# Side-chain swaps in a minibinder against a VapC family ribonuclease toxin

The surface covered by the binder combined a loop rich in isoleucine, a nearby tyrosine, exposed arginines and a cluster of aspartates. It belonged to a VapC family ribonuclease toxin from a toxin-antitoxin system of Prosthecobacter sp. All structures and binding outcomes described here were computed by structure prediction, not measured.

Target sequence: MIFIDANLLIYAVNADAPLHLHAKTWVQETLNGHRGPVALSWFSLVAFVRIITNSRIIIAPRSLDEALQLVNAWLTLPAVRLIEPGPGHAHHFEAICRATKAHGNLVTDAHLAALAIEHDLELASCDTDFARFPGLRWINPLQNLE

Starting binder sequence: GEAAFERFLARVAGEKDPDVAIRLLQLELLKGKPVKSEKLRKELFEVAKKYRSEDDAADLVELFKSQ

Structure prediction before any mutation:
């Protein structure tokens, strides 16, 4: 089961983003179940809404209403599974943080990696930092699009 | 590469108009050139925090890690 990182959601929605059209196609196909069930987390959805509405980050931001309508639409799709940290999350998170000596922004990535490992998911992200996490299955849907 | 991005950050840090600094960061982000150096990511965070909230600076660094 694929777990989608916030950056792919942002690229799929932000028309100005690098590789926007490829991200849009891949995300739409995946959310519509073309790759089976797909996982989203509120951590990634909150990051999506926070960033896509921020005119100080995004040149052509979406309105709050539009961002929330997108999130609600995704959560109603038959293939979409909402995942949460379970009882084992703290163990996976600690193990990953210690193995990578995570600090600062890498701690955020360690949380996503722990979520993916806890739920036996494949993390889809264009952030190459995920190559550093032991036991993480990671794919970059955009890596062959130079 | 890294030297060019370091010069870019120095230019932004020297900018006195915060709206110009923000626009420079936004335009650089659209080039789709990931920042892989932890040193440069920390410098980006400190430069962005000067003109923005700490939360906005963290979000900018996360986006600069990706294509």
């Amino acid at each position: 089961m694929i777990f989608i990182d916030a950056n792919l959601l942002i690229y799929a929605v932000n028309a100005d983003a690098p590789l926007h059209l490829h991200a849009k196609t891949w995300v739409q196909e995946t959310l519509n179940g073309h790759r089976g069930p797909v996982a989203l987390s509120w951590f990634s959805l909150v990051a999506f809404v926070r960033i896509i509405t921020n005119s100080r980050i995004i040149i052509a931001p979406r309105s709050l209403d539009e961002a929330l309508q997108l999130v609600n639409a995704w959560l109603t799709l038959p293939a979409v599974r909402l995942i949460e940290p379970g009882p084992g999350h703290a163990h996976h998170f600690e193990a990953i943080c210690r193995a990578t000596k995570a600090h600062g922004n890498l701690v955020t990535d360690a949380h996503l990696a722990a979520l993916a490992i806890e739920h036996d998911l494949e993390l889809a992200s264009c952030d190459t930092d995920f190559a550093r996490f032991p036991g993480l299955r990671w794919i970059n849907p955009l890596q062959n699009l130079e | 590469g890294e030297a060019a991005f370091e010069r870019f950050l120095a230019r932004v840090a020297g900018e006195k108009d915060p709206d110009v600094a923000i626009r420079l960061l936004q335009l650089e982000l659209l080039k789709g050139k990931p920042v892989k150096s932890e040193k440069l990511r920390k410098e980006l965070f400190e430069v962005a925090k000067k003109y923005r909230s700490e939360d906005d600076a963290a979000d900018l660094v996360e986006l600069f890690k990706s294509q």

The 67-residue binder faced the target mainly with helices 2 and 4 and its C-terminal tail. Each variant carried one swap and was compared with the template, meaning the best design up to that point.

## Lys65Ala

With Lys65Ala in helix 4, the design was expected to be a much weaker binder than the starting template. The lysine had formed salt bridges with target Asp109, Asp127 and Asp129. Alanine has neither the reach nor the charge to engage this acidic cluster, which probably explains why no reliable complex was predicted.

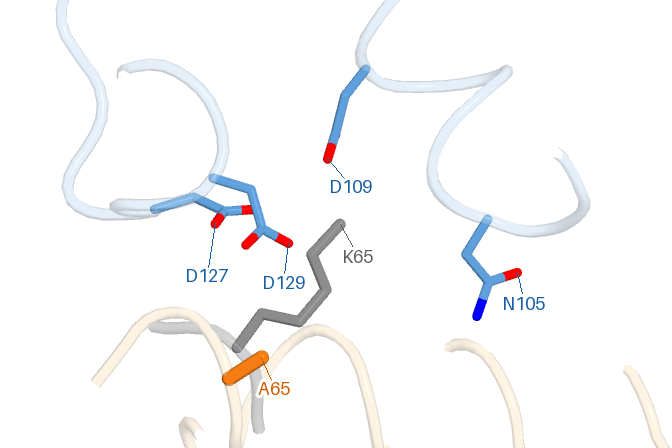
Lys65Ala near target Asp109, Asp127 and Asp129, with the old side chain in gray, the new one in orange and target residues in blue. These views use one predicted model apiece and draw its polar contacts as dashes; the text goes by what most predictions agree on, which may be fewer bonds.

## Lys36Gln

The loop swap Lys36Gln scored about level with the template and was not kept. Lysine had only grazed target Thr128, whereas glutamine hydrogen-bonded to it, and binder Arg23 gained contact with target Ile59. An exposed hydrogen bond may add little because it replaces bonds to water.

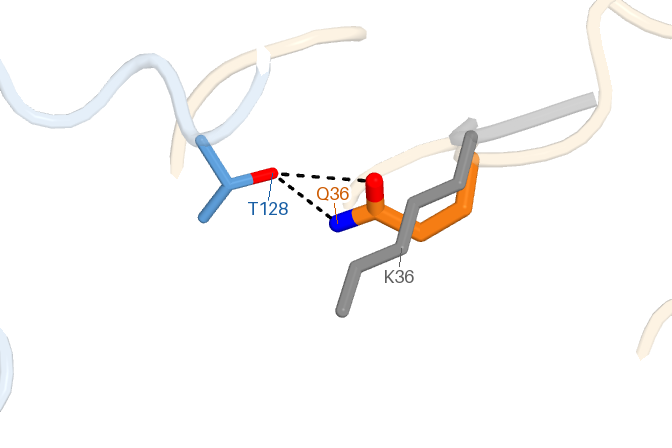
Lys36Gln beside target Thr128.

## Gln26Asn

Gln26Asn, in helix 2, scored far below the template. Glutamine had hydrogen-bonded to the backbone of target Ser55 while lying against Arg56, Ile57 and Ile59 in the same loop. The variant could not be placed on the target with confidence. Asparagine carries the same amide on a chain one carbon shorter, suggesting that reach mattered.

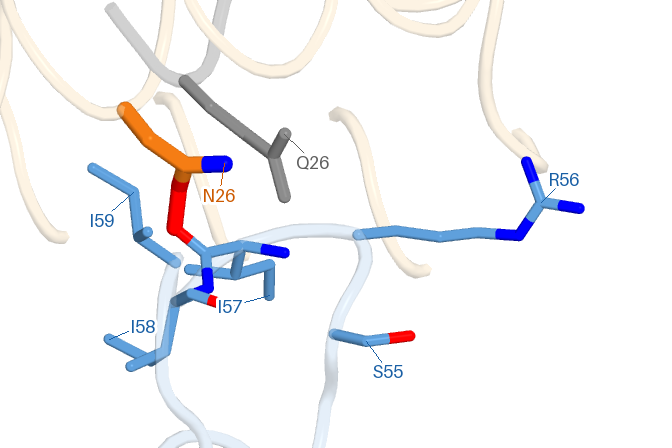
Gln26Asn beside the target loop from Ser55 to Ile59.

## Pro18Glu

Pro18Glu was expected to make a stronger binder and became the template. The proline in binder helix 2 had made no lasting contact, whereas glutamate formed a salt bridge with target Arg56. This new charge pair apparently outweighed the loss of another, between binder Glu38 and target Arg132.

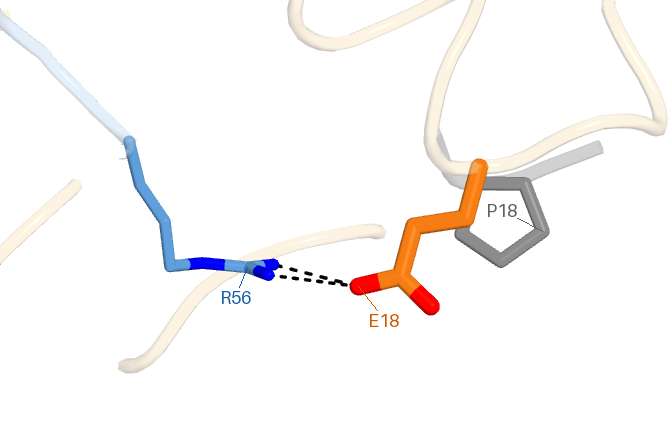
Pro18Glu with target Arg56.

## Leu30Trp

Leu30Trp, also in helix 2, scored above the Pro18Glu template and was carried forward. Leucine had rested against target Asp16. Tryptophan instead contacted target Tyr11, Ala17, Ile58 and Ile59 and hydrogen-bonded to the backbone of Ile57. The indole probably suited this site because it offers both a broad nonpolar face and an NH donor. Binder Gln26 also gained a hydrogen bond to the backbone of target Ile58, while losing contact with Arg56.

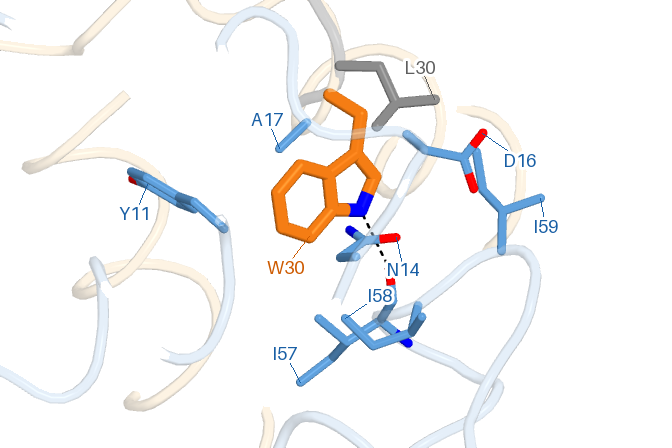
Leu30Trp among target Tyr11, Asp16, Ala17, Ile57, Ile58 and Ile59.

## Leu29Trp

At the adjacent position, Leu29Trp was expected to give a much weaker binder. Leucine had only brushed target Ile57, and the variant yielded no trustworthy binding arrangement. So slight a contact does not explain the drop, although the large ring may have crowded the interface or disturbed the binder's own helices.

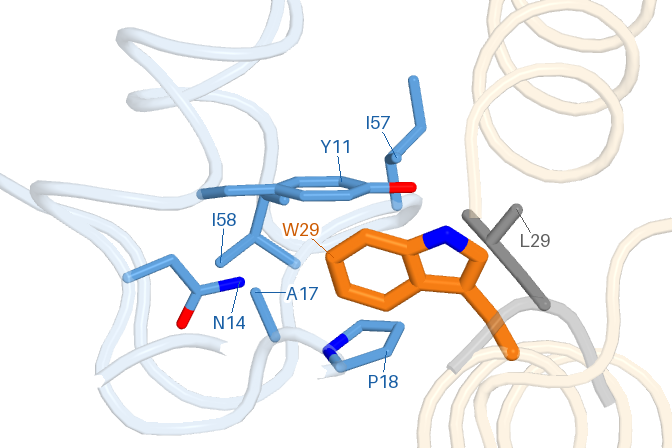
Leu29Trp near target Tyr11, Asn14, Ile57 and Ile58.

## Lys65Met

Lys65Met scored far below the template. Methionine made no persistent contact in place of the salt bridges to target Asp109, Asp127 and Asp129, and binder Ser66 lost contact with target Cys126. Because methionine approaches lysine in length but is uncharged, this result and the alanine variant together pointed to positive charge as the requirement.

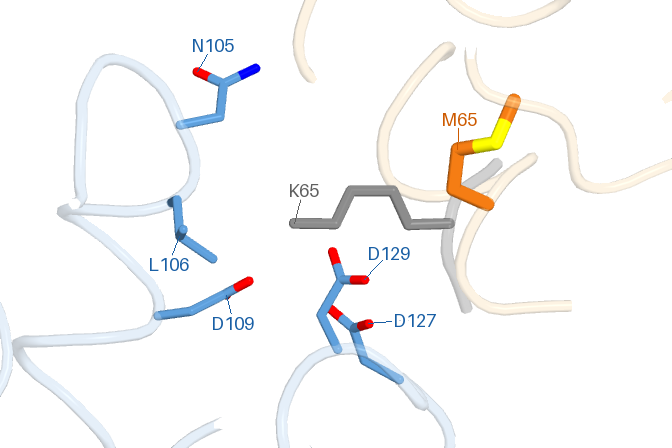
Lys65Met facing target Asp109, Asp127 and Asp129.

## Ser66Leu

In the tail, Ser66Leu was expected to bind about as well as the template and was set aside. Serine had hydrogen-bonded to target Asn7 and Tyr11 and touched Cys126 and Asp127. Leucine lay against the same residues without hydrogen bonds, so added nonpolar contact may have offset the polar loss. Elsewhere, binder Glu62 gained a hydrogen bond to target Asn105, and binder Arg41 lost its salt bridge to target Asp129.

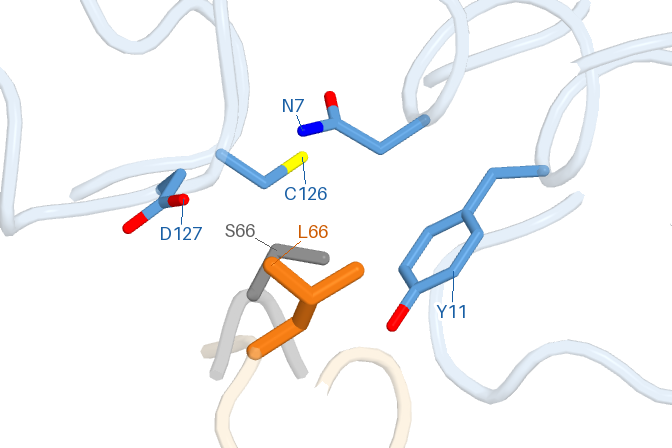
Ser66Leu among target Asn7, Tyr11, Cys126 and Asp127.

## Tyr51Asp

A much weaker binder was expected from Tyr51Asp, in helix 3. The tyrosine had made only marginal contact with target Arg56, yet the variant had no dependable predicted complex. The interface contacts did not account for this. Replacing an aromatic ring with a small charged group may have undermined the binder's fold.

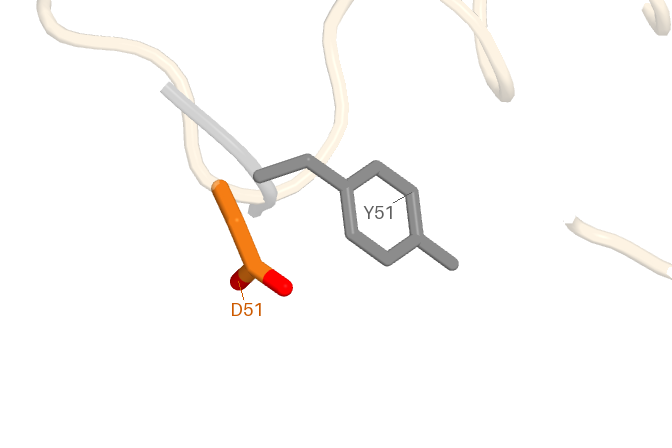
Tyr51Asp, with no target residue near enough to be drawn.

## Ser66Thr

Ser66Thr scored above the template and joined Pro18Glu/Leu30Trp. Threonine kept a side-chain hydrogen bond to target Tyr11 and fitted against Asn7, Tyr11, Cys126 and Asp127, although the hydrogen bond to Asn7 was lost. With both a hydroxyl and a methyl group, it plausibly combined some of serine's polar bonding with some of leucine's nonpolar contact.

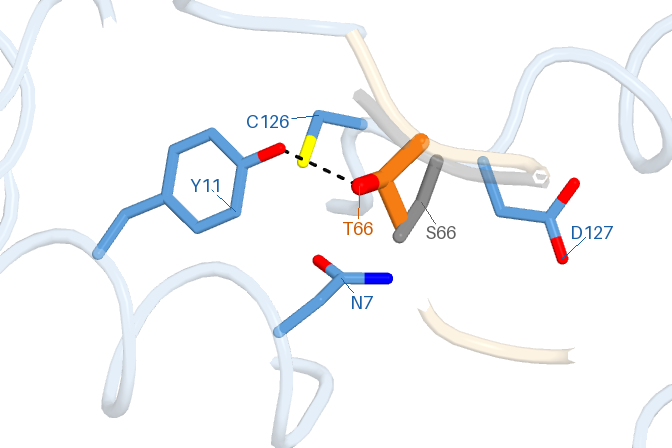
Ser66Thr with target Asn7, Tyr11, Cys126 and Asp127.

## Leu29Phe

The helix 2 swap Leu29Phe scored far below the new template. As with tryptophan, replacing the leucine that skimmed target Ile57 left the binder without a credible placement. The results for both aromatic residues suggested a site with little room for rigid rings, though the contacts did not establish this.

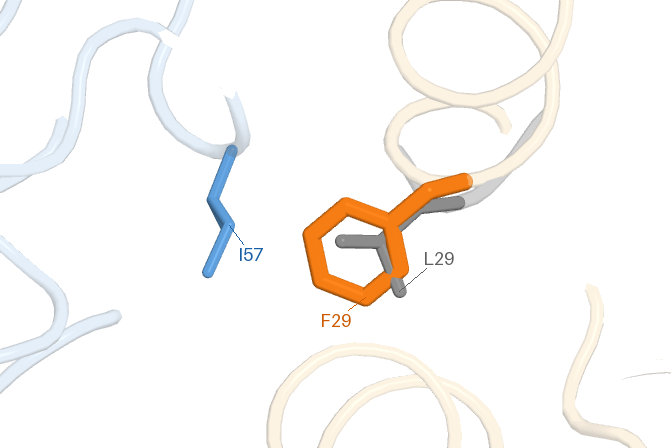
Leu29Phe beside target Ile57.

## Lys36Leu

Lys36Leu was expected to be a far weaker binder. The faint contact with target Thr128 disappeared, and the interface shifted. Binder Lys31 gained a salt bridge with target Asp16, but binder Arg41 lost its bridge to target Asp129, and binder Thr66 parted from target Asn7. Since glutamine had been tolerated, this loop position may need a polar side chain more than a charge.

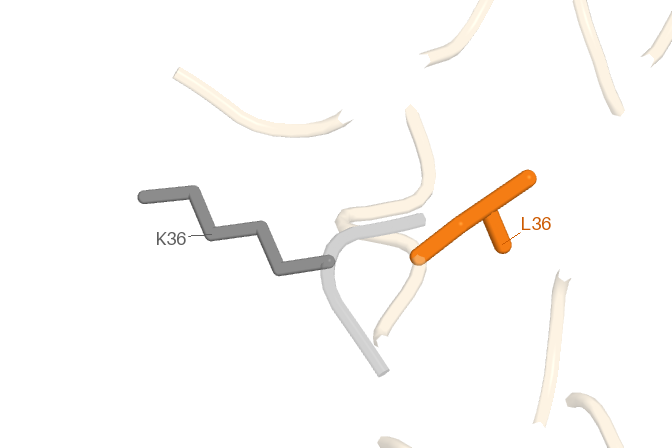
Lys36Leu, with the old binder laid onto the new pose and no target residue near enough to be drawn.

## Glu62Ala

Glu62Ala, in helix 4, scored about the same as the template and was not adopted. Glutamate had touched target Asn105 while sitting near the like charges of Asp109 and Asp127. Alanine removed that repulsion but kept little of the Asn105 contact, and binder Asp59 no longer lay against target Arg50. These effects may have cancelled.

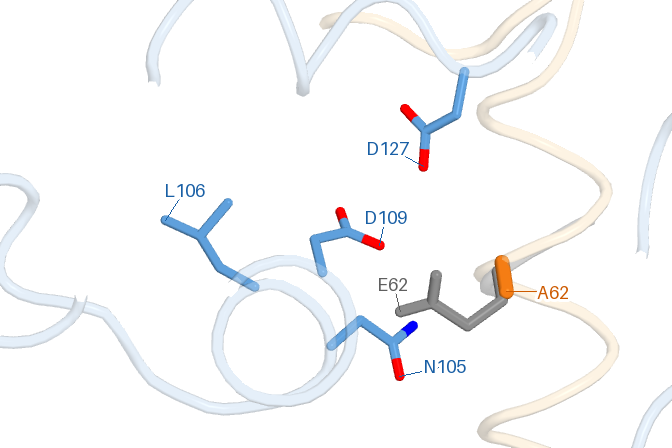
Glu62Ala near target Asn105, Asp109 and Asp127.

## Gln26Thr

For Gln26Thr, the expectation was a much weaker binder. Glutamine had hydrogen-bonded to the backbone at target Ser55 and Ile58 and touched Ile57 and Ile59. Threonine bonded to the Arg56 backbone instead and kept the Ile57 contact, but not that with Ile59. Like asparagine, it seemed too short to span this target loop.

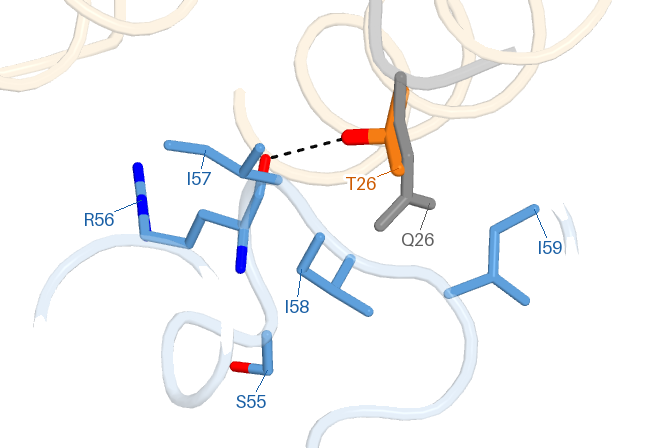
Gln26Thr against target Ser55, Arg56, Ile57, Ile58 and Ile59.

## Asp59Ile

Asp59Ile, in helix 4, scored far below the template. Isoleucine retained contact with target Arg50 and Ile51 and added Ile57, but could not reproduce aspartate's salt bridge to Arg50. Binder Asp55 took up a bridge to that arginine, while binder Arg41 lost its bridge to target Asp129 and binder Leu63 left target Ile51. Extra nonpolar contact appeared to be a poor substitute for the original charge pair.

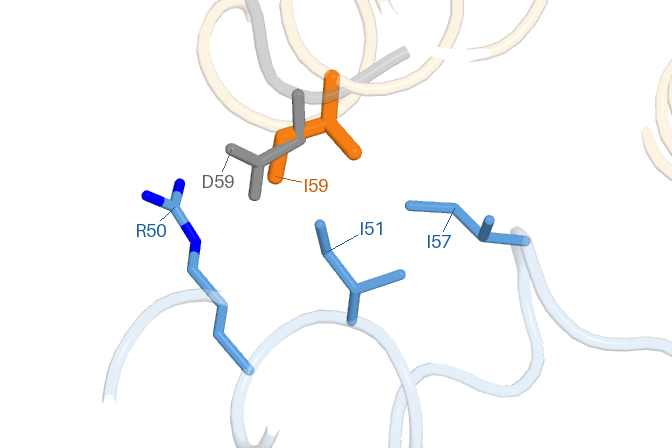
Asp59Ile with target Arg50, Ile51 and Ile57.

## Arg52Val

The loop swap Arg52Val was expected to yield a stronger binder and was added to the template. Both side chains lay against target Arg56, but valine did so without bringing a positive charge beside it, a likely source of the gain. Binder Leu60 also met target Ile57, and binder Lys65 formed a backbone-to-backbone hydrogen bond with target Thr128. Binder Gln26 regained contact with target Arg56 but lost its bond to Ile58.

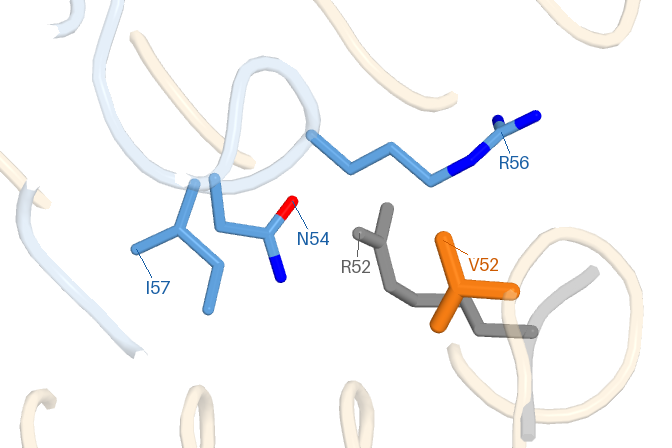
Arg52Val near target Asn54, Arg56 and Ile57.

## Ala58Lys

Ala58Lys, in helix 4, scored below the updated template. Alanine had lightly touched target Asn105, and lysine found no steady partner. Binder Gln67 gained a hydrogen bond to target Tyr11, but binder Lys65 lost its bond to target Thr128, and the bridge from binder Arg41 to target Asp129 broke. The longer side chain may have unsettled the fit around the acidic cluster.

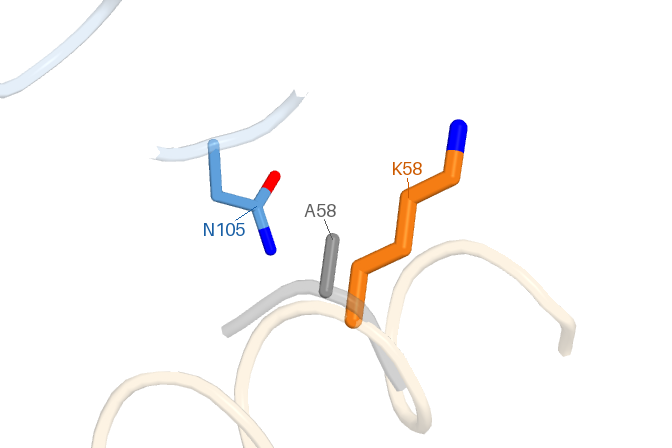
Ala58Lys beside target Asn105.

## Gly32Trp

With Gly32Trp, the design was expected to be a much weaker binder. The loop glycine had sat at the edge of target Pro18, and tryptophan made no sustained contact. Binder Trp30 shifted toward that proline, losing its hydrogen bond to target Ile57 and its contacts with Ile58 and Ile59. Glycine may have allowed a backbone turn that kept Trp30 seated.

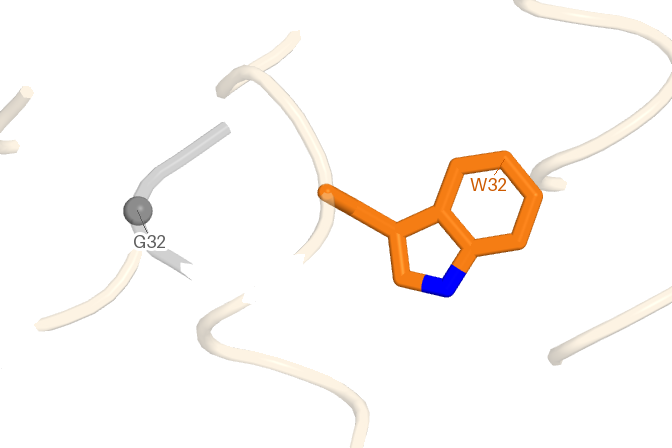
Gly32Trp, with the old binder superimposed on the new pose and no target residue within drawing range.

## Lys42Glu

The charge reversal Lys42Glu, in helix 3, scored roughly level with the template and was not retained. Neither side chain made stable contact with the target, which was consistent with the lack of effect. Elsewhere, binder Gln67 came to rest against target Pro18.

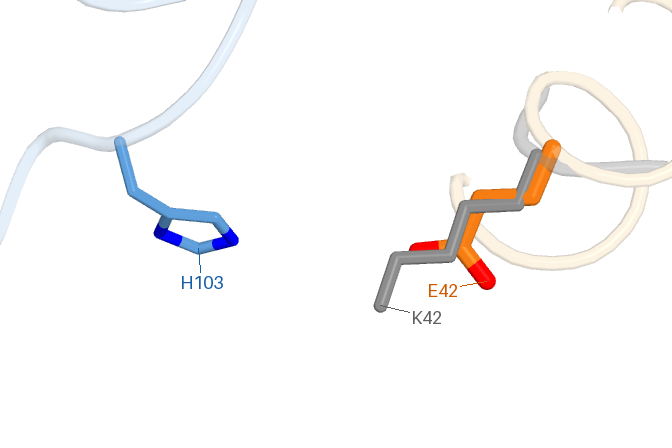
Lys42Glu near target His103.

## Pro18Glu/Leu30Trp/Arg52Val/Ser66Thr

The best design overall carried Pro18Glu/Leu30Trp/Arg52Val/Ser66Thr. It scored far above the starting design, and its interface was predicted with confidence.

Final binder sequence: GEAAFERFLARVAGEKDEDVAIRLLQLELWKGKPVKSEKLRKELFEVAKKYVSEDDAADLVELFKTQ

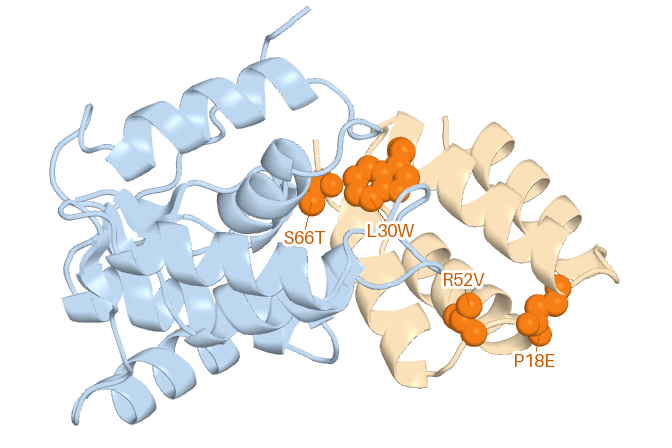
The whole final complex, with the target in pale blue, the binder in pale orange and the side chains that differ from the start as orange spheres.

## What the predictions favored on this target

Along the target loop from Ser55 to Ile59, the predictions favored side chains that combined nonpolar contact with hydrogen bonds to the backbone. These were glutamine at binder position 26, where shorter polar residues did not suffice, and tryptophan at position 30, which also reached target Tyr11. Binder Ile22, Leu60 and Leu63 supplied further nonpolar contact, with target Arg56, Ile57 and Ile51 respectively.

Charged sites favored complementary partners. The target's aspartate cluster called for lysine at binder position 65, accompanied by binder Arg41, and target Arg50 called for aspartate at binder position 59. Around target Arg56, the preferred binder residues were glutamate at 18 and uncharged valine at 52. Between target Tyr11 and Cys126, threonine at binder position 66 did better than serine, which leucine only matched.

The predictions argued against uncharged replacements for binder Lys65 or Asp59, aromatic rings at 29, tryptophan at 32, leucine at 36, aspartate at 51 and lysine at 58. Several of these positions hardly touched the target, so sparse contact did not mean that a residue was free to change. Only the swaps Lys36Gln, Lys42Glu, Glu62Ala and Ser66Leu left predicted binding about unchanged.